Client: The target is a bacterial N-(5'-phosphoribosyl)anthranilate isomerase.

Target sequence: MRVKICGIRRPDDALTAARLGADAVGVLVGQLHPSAHFVSAADARAILATLPPFVSGVLVSHLSEPSALLALINQVRPAAVQIHSPMAVDAVAQVRRLHPGLTLIKAVHCDQADPVALVERYAAVVDGVVADSSNPSTGQVGGTGLTHDWNQTARLVQQSSTPVLLAGGLNPDNVRQAIARVNPWGVDVNSGVKGSDGFQCLKRMAEFIALAKSDEGRNNQPSQRR

Starting minibinder: GYEEMYKLLVAKLLEAAEEYLVGDFKGFVKSFAKAFANVVLDDLLDEFEKKGRPPTDAEFQAFKEEEGANFLEDIKNYKELWDQ

Predicted complex (target, then binder):
């Protein structure tokens, strides 16, 4: 199982995640002055520059405007971009055209009326999707809400022509159940591996990664182009 | 303030890439200059906030020259892909 550790704000946490076996590290970059949750473009570049080979640095962006995202890409120089916004298909296509070697991932929410149709509209212009099971429209809290969203994501995995990553509410206590239910290409965790200080906790990251990878050989999505 | 530095930076970027303000690429260059200026100016001001002072006029002039060159390089690369 592939694992992405998101919300990294310090270079040492990125290196620790990589050493623990994470396949990818995500940094959230804001378009305004940095906040406690986001880092500057310069800091994101410095964080991702620490990563060893075969660990992908992912720029996570909430920007909907393609020129704004292009500006971040050029400053951050990531291996991949996760577009965590309602950016239109033609705007994503422009980003792909101008960065043909860049891995693009589009976030989709499980509460969409027809999430398979939504994913398929992006499939030609992205390399994968992140199904975010944090469902703000239902307002659900706790495991029962996640189980409902996981069923929807499992259908996406089975019906989508592009790899599906599972995100939203994952932690060491639920990741094995989530993988068994959804069978995703990979899992993406943010707050579920942070400690009380708001930074990644070594013990929780180690537990999450070990539990996610303990069933090596688990079947992934149907084959994708390159 | 921020708005004045932003306007001066955008003007510098467009001056640096003046030869590329042609045809259907012109609109992209103008839009990208505004976005580019936003990102690099935010980074500059974050750096100087950590120093506890604003940049001097000389520091801002050097910054504009450096970013003008960086912007032009990005525009050259995008033009090649744009023409494909």
């Amino acid at each position: 199982m592939r694992v992405k550790i998101c919300g990294i704000r310090r270079p040492d946490d990125a290196l620790t995640a990589a050493r623990l076996g994470a396949d990818a590290v995500g940094v959230l970059v804001g378009q305004l002055h940095p906040s406690a949750h986001f880092v500057s473009a310069a800091d994101a570049r410095a964080i991702l520059a620490t990563l060893p080979p075969f660990v992908s640095g992912v720029l996570v962006s909430h920007l909907s405007e393609p020129s704004a995202l292009l500006a971040l890409i050029n400053q951050v120089r990531p291996a991949a971009v996760q577009i965590h916004s309602p950016m239109a298909v033609d705007a994503v296509a422009q980003v792909r055209r101008l960065h043909p070697g860049l891995t693009l991932i589009k976030a989709v929410h499980c509460d969409q009326a027809d999430p398979v149709a939504l994913v398929e509209r992006y499939a030609a212009v992205v390399d994968g999707v992140v199904a975010d099971s944090s469902n703000p429209s239902t307002g659900q809290v706790g495991g029962t809400g996640l189980t409902h969203d996981w069923n929807q994501t499992a259908r996406l995995v089975q019906q989508s022509s592009t790899p599906v990553l599972l995100a939203g509410g994952l932690n060491p206590d639920n990741v094995r159940q989530a993988i068994a239910r959804v069978n995703p290409w990979g899992v993406d965790v943010n707050s579920g591996v942070k400690g009380s200080d708001g930074f990644q906790c070594l013990k929780r990251m180690a537990e999450f990664i070990a539990l996610a990878k303990s069933d090596e050989g688990r079947n992934n999505q149907p084959s994708q182009r390159r | 303030g921020y708005e004045e530095m932003y306007k001066l930076l955008v003007a510098k970027l467009l001056e640096a890439a003046e030869e590329y303000l042609v045809g259907d690429f012109k609109g992209f260059v103008k839009s990208f200059a505004k976005a580019f200026a936003n990102v690099v100016l935010d980074d500059l001001l974050d750096e100087f906030e950590k120093k506890g002072r604003p940049p001097t006029d000389a520091e801002f002039q050097a910054f504009k020259e450096e970013e003008g060159a960086n912007f032009l390089e990005d525009i050259k690369n995008y033009k090649e892909l744009w023409d494909q």

Consultant: All structures and outcomes here come from computational predictions of the complex, not from measurements.

Client: What happens with Phe36Tyr and Tyr78Trp in the binder?

Consultant: The mutant ranks far below the start, our first baseline, and has no reliable pose. Phe36 in helix 2 only grazes the target, while Tyr78 in helix 3 hydrogen-bonds to target Asn74 and His99. Losing its hydroxyl may matter, though either change could be responsible.

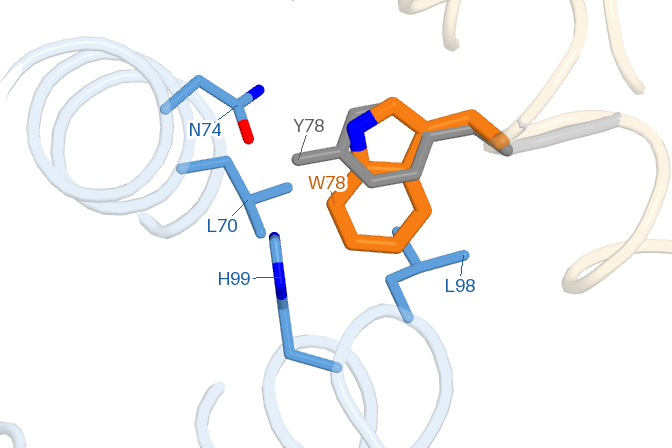
Tyr78Trp overlaid on the baseline pose, with the old side chain gray, the new one orange, and target Asn74, Leu98 and His99 blue. Each close-up shows one of several predicted models, with close polar atoms joined by dashes; the text goes by what most predictions agree on, which may be fewer bonds.

Client: How about Val40Glu with Asp42Leu, both in helix 2?

Consultant: This is expected to be a much weaker binder, and its placement is uncertain. Val40 rests against target Gln75, where a charged replacement may be hard to bury. Binder Asp42 makes only glancing contact.

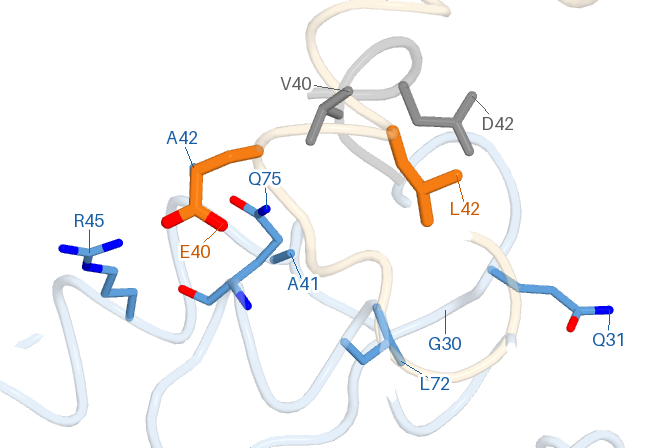
Val40Glu and Asp42Leu on the baseline pose, near target Gln31, Ala41 and Gln75.

Client: And Asp43Tyr with Leu81Asp?

Consultant: It ranks far lower, with no dependable pose. Binder Asp43 hydrogen-bonds to the backbone of target Ala41 and Ala42, and Leu81 in helix 3 lies against target Leu98 and Pro100. Tyrosine may crowd the first site, and aspartate probably suits the nonpolar second site poorly.

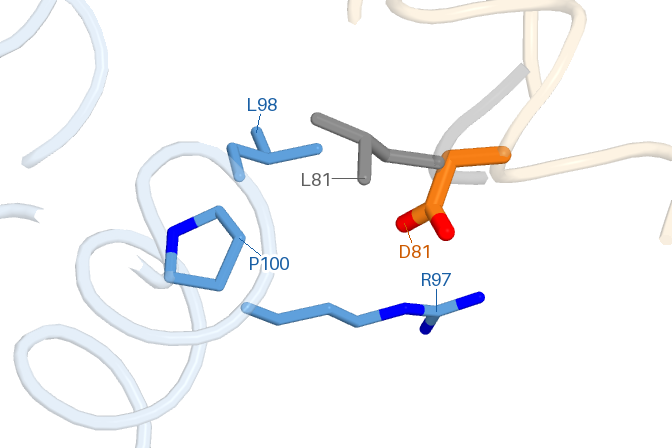
Leu81Asp on the baseline pose, beside target Arg97, Leu98 and Pro100.

Client: What if Leu81Asp comes with Leu45Ser?

Consultant: Again the mutant ranks far lower and cannot be placed confidently. The shared Leu81Asp is suspect, although Leu45, which has no consistent target contact, might support the binder's own fold from helix 2.

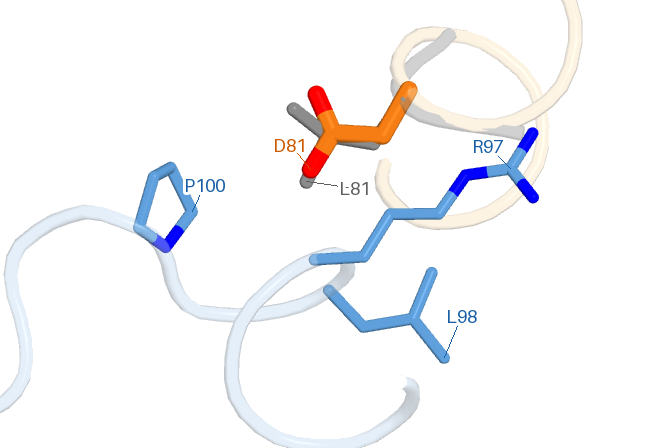
Leu81Asp overlaid on the baseline, facing target Leu98 and Pro100.

Client: What do Asp43Leu and Asp74Tyr do?

Consultant: They give what is expected to be a much stronger binder, which becomes the baseline. Leu43 gives up the hydrogen bonds to the target backbone and packs against target Ala42 and Gln75, while binder Val40 loses its Gln75 contact. Tyr74 in helix 3 still meets target Asn74, now bonding to its backbone. Shedding two charges may make the interface easier to bury, but neither change is isolated.

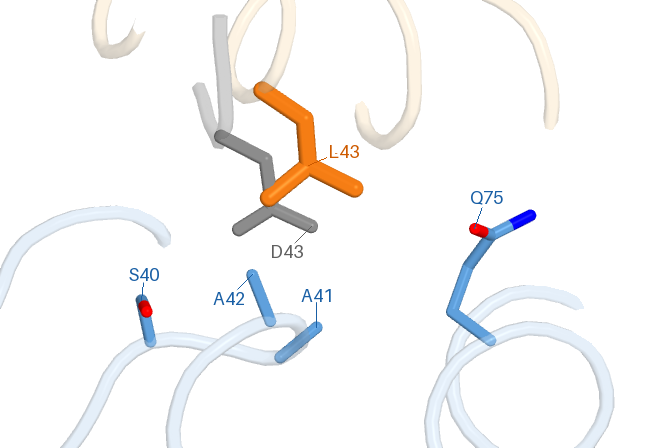
Asp43Leu with target Ala41, Ala42 and Gln75.

Client: How do Ser31Tyr and Ala35Met fare?

Consultant: The pair ranks far below the new baseline, without a trustworthy pose. Both small helix 2 residues face target Ser67, Ser31 through a hydrogen bond and Ala35 through packing. Larger side chains probably lack room.

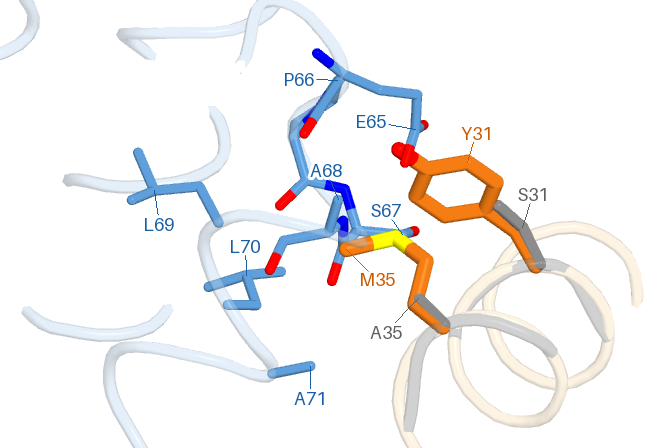
Ser31Tyr and Ala35Met on the baseline pose, around target Glu65, Ser67 and Ala68.

Client: And Ser31Tyr with Leu81Glu?

Consultant: Much weaker binding is expected, and no clear pose emerges. The changes remove the serine that bonds to target Ser67 and put a charge where leucine covers target Leu98 and Pro100. Either could be costly.

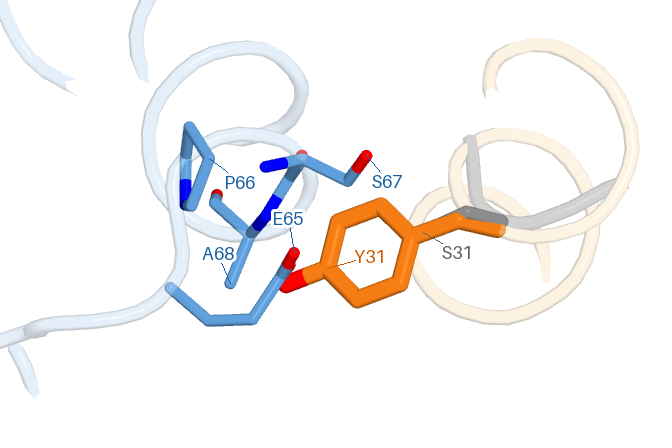
Ser31Tyr overlaid on the baseline, near target Glu65, Pro66 and Ser67.

Client: What about Val39Trp and Asp46His in helix 2?

Consultant: That mutant ranks far lower. Val39 fits against target Ala71 and Leu72, whereas tryptophan meets target Asn74 and Gln75, hydrogen-bonding to the latter. Binder Leu43 also loses its packing, which suggests that the large ring disturbs the neighboring fit. Neither residue at position 46 makes a lasting contact.

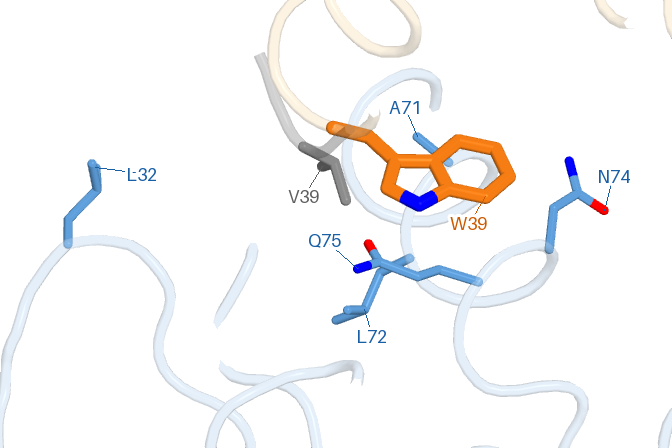
Val39Trp among target Ala71, Leu72, Asn74 and Gln75.

Client: Suppose Phe36Tyr is paired with Leu43Met?

Consultant: This ranks higher, and both changes enter the baseline. Met43 keeps leucine's contacts with target Ala42 and Gln75 and adds Ala41, perhaps through its longer, flexible chain. Binder Val40 regains target Gln75, and binder Lys50 forms a salt bridge with target Asp43. Tyr36 only brushes the target, as phenylalanine does. Its tolerance here points toward Tyr78Trp as the first mutant's problem.

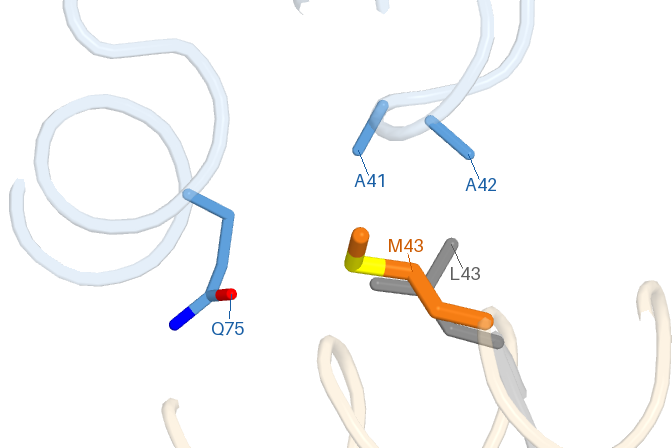
Leu43Met beside target Ala41, Ala42 and Gln75.

Client: What comes of Phe32Asn with Lys50Asn?

Consultant: It is expected to be a far weaker binder, with its position unresolved. Both sites lie in helix 2. Small, polar asparagine is unlikely to replace Phe32's ring against target Leu70 and Ala71, and it lacks the charge for Lys50's salt bridge.

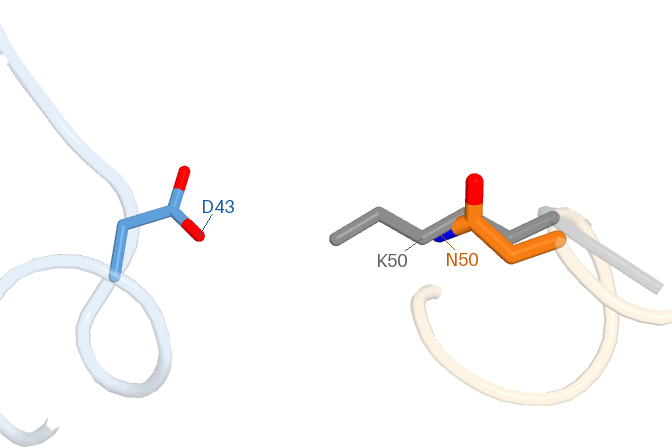
Lys50Asn on the baseline pose, opposite target Asp43.

Client: And Met43Val with Trp82Tyr?

Consultant: The mutant ranks lower. Valine hardly reaches the three target residues that methionine covers, probably because it is too short. In helix 3, Trp82's backbone hydrogen bond to target Arg97 disappears with tyrosine, so the larger ring may help position the main chain.

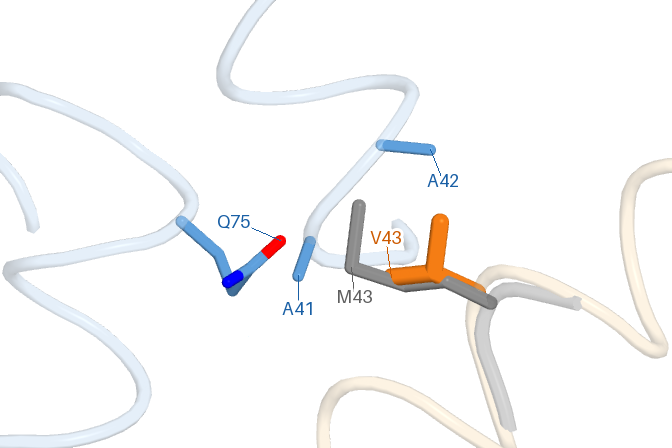
Met43Val facing target Ala41, Ala42 and Gln75.

Client: How does Phe28Trp with Leu81Val compare?

Consultant: It is expected to be a weaker binder. Trp28 in helix 2 keeps target Leu70 and Leu98 and adds packing and a hydrogen bond with Gln94, while Val81 trades target Pro100 for Arg97. Binder Phe32 and Tyr36 gain contacts, but Ser31 loses its bond to target Ser67. With gains and losses mixed, the contacts do not clearly explain the drop.

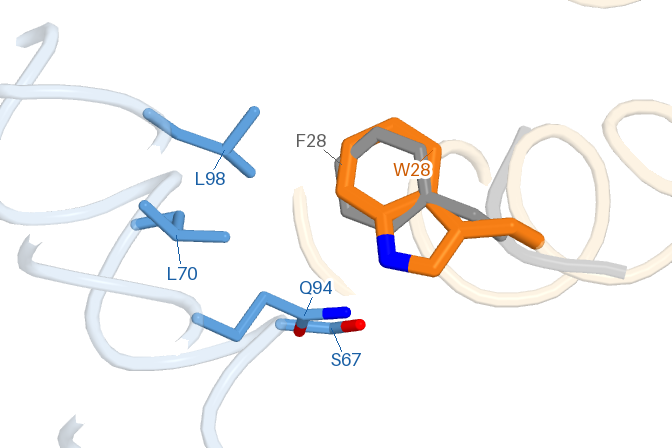
Phe28Trp with target Leu70, Gln94 and Leu98.

Client: What about Ser31Leu and Trp82Ile?

Consultant: Together they rank far lower and yield no reliable pose. Leucine cannot make serine's side-chain hydrogen bond to target Ser67, and isoleucine may unsettle the backbone contact with target Arg97.

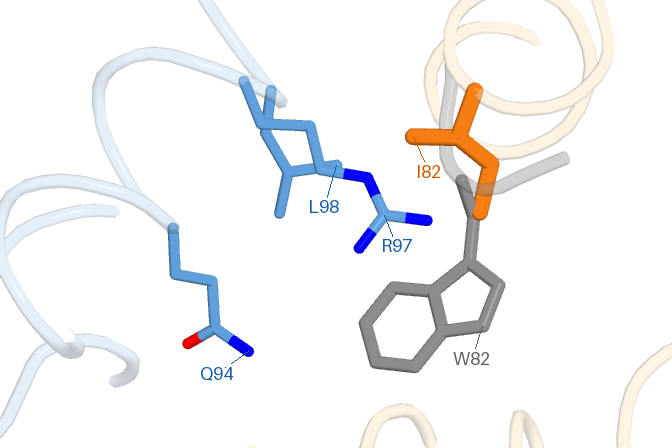
Trp82Ile on the baseline pose, near target Gln94, Arg97 and Leu98.

Client: And Phe28Asp with Phe32Tyr?

Consultant: Expect a much weaker binder, whose placement is unclear. The two phenylalanines cover a nonpolar patch of target Leu70, Ala71 and Leu98. A charge or an added hydroxyl there would probably lose water without finding a bonding partner.

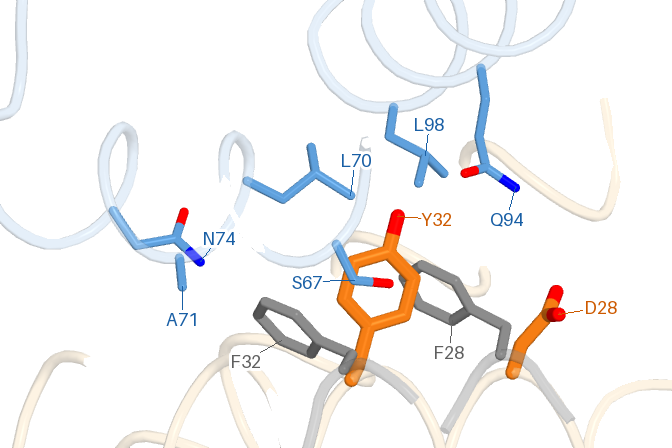
Phe28Asp and Phe32Tyr on the baseline pose, over target Leu70, Ala71 and Leu98.

Client: Where do Leu81Asn and Trp82Tyr land?

Consultant: They rank below the baseline. Asn81 keeps target Leu98 but loses Pro100, and Tyr82 again lacks the backbone bond to target Arg97. The pose survives, hinting that position 81 tolerates a neutral residue better than an acidic one, though the accompanying changes differ.

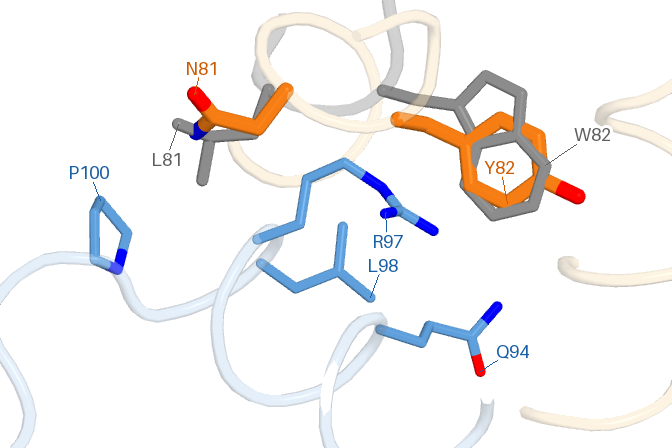
Leu81Asn and Trp82Tyr beside target Arg97, Leu98 and Pro100.

Client: What happens with Asp46Glu and Tyr74Ile?

Consultant: This mutant ranks higher and becomes the baseline. Asp46 only skims target Ser40, whereas the longer glutamate hydrogen-bonds to it. Ile74 still packs against target Asn74, without tyrosine's backbone bond, and binder Phe28 gains target Gln94. Those gains may outweigh Glu46's closeness to the like-charged target Asp43 and the loss of binder Lys50's salt bridge, but neither change can take sole credit.

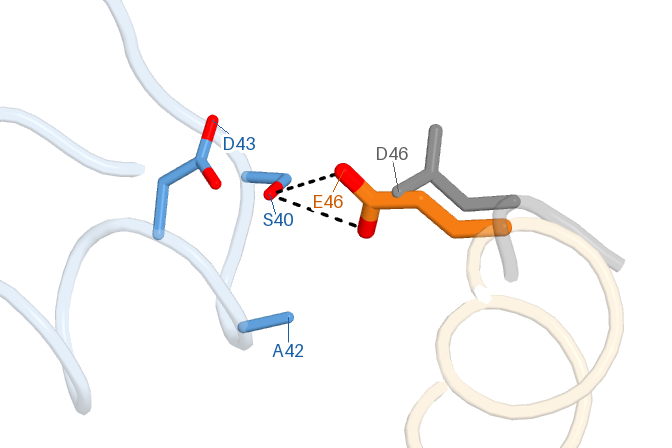
Asp46Glu with target Ser40, Ala42 and Asp43.

Client: Which design is best overall?

Consultant: The current baseline, carrying Phe36Tyr, Asp43Met, Asp46Glu and Asp74Ile. It ranks far above the start, and its interface is predicted with confidence.

Its sequence: GYEEMYKLLVAKLLEAAEEYLVGDFKGFVKSFAKAYANVVLDMLLEEFEKKGRPPTDAEFQAFKEEEGANFLEIIKNYKELWDQ

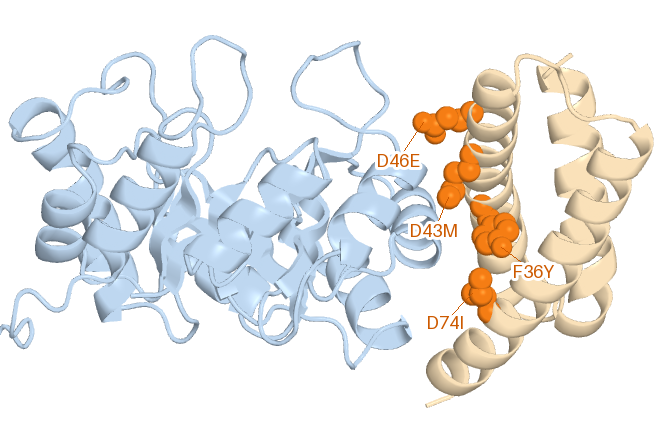
The whole final complex, with the target pale blue, the binder pale orange and the side chains that differ from the start as orange spheres.

Client: So what does this target want from a binder?

Consultant: The predictions favor a largely nonpolar face on helices 2 and 3, although paired changes make each position's preference an inference. Binder Phe28 and Phe32 cover target Leu70, Ala71 and Leu98, and binder Leu81 spans target Leu98 and Pro100. Compact valines at binder positions 39 and 40 meet the target helix around Gln75. Position 43 favors a long, uncharged side chain such as methionine, and position 74 does well with isoleucine.

Among polar contacts, the predictions favor Ser31, with a small Ala35 nearby, against target Ser67, and Tyr78 bonding to target Asn74 and His99. Binder Glu46 reaches target Ser40, and Trp82 keeps a backbone bond to target Arg97.

They argue against acidic residues at binder positions 28, 40 and 81, added polarity at 32, bulk at 31, 35 and 39, and smaller residues at 43 and 82. An extra hydrogen bond is not enough, since mutants that gain one while disturbing the surrounding fit can still rank lower.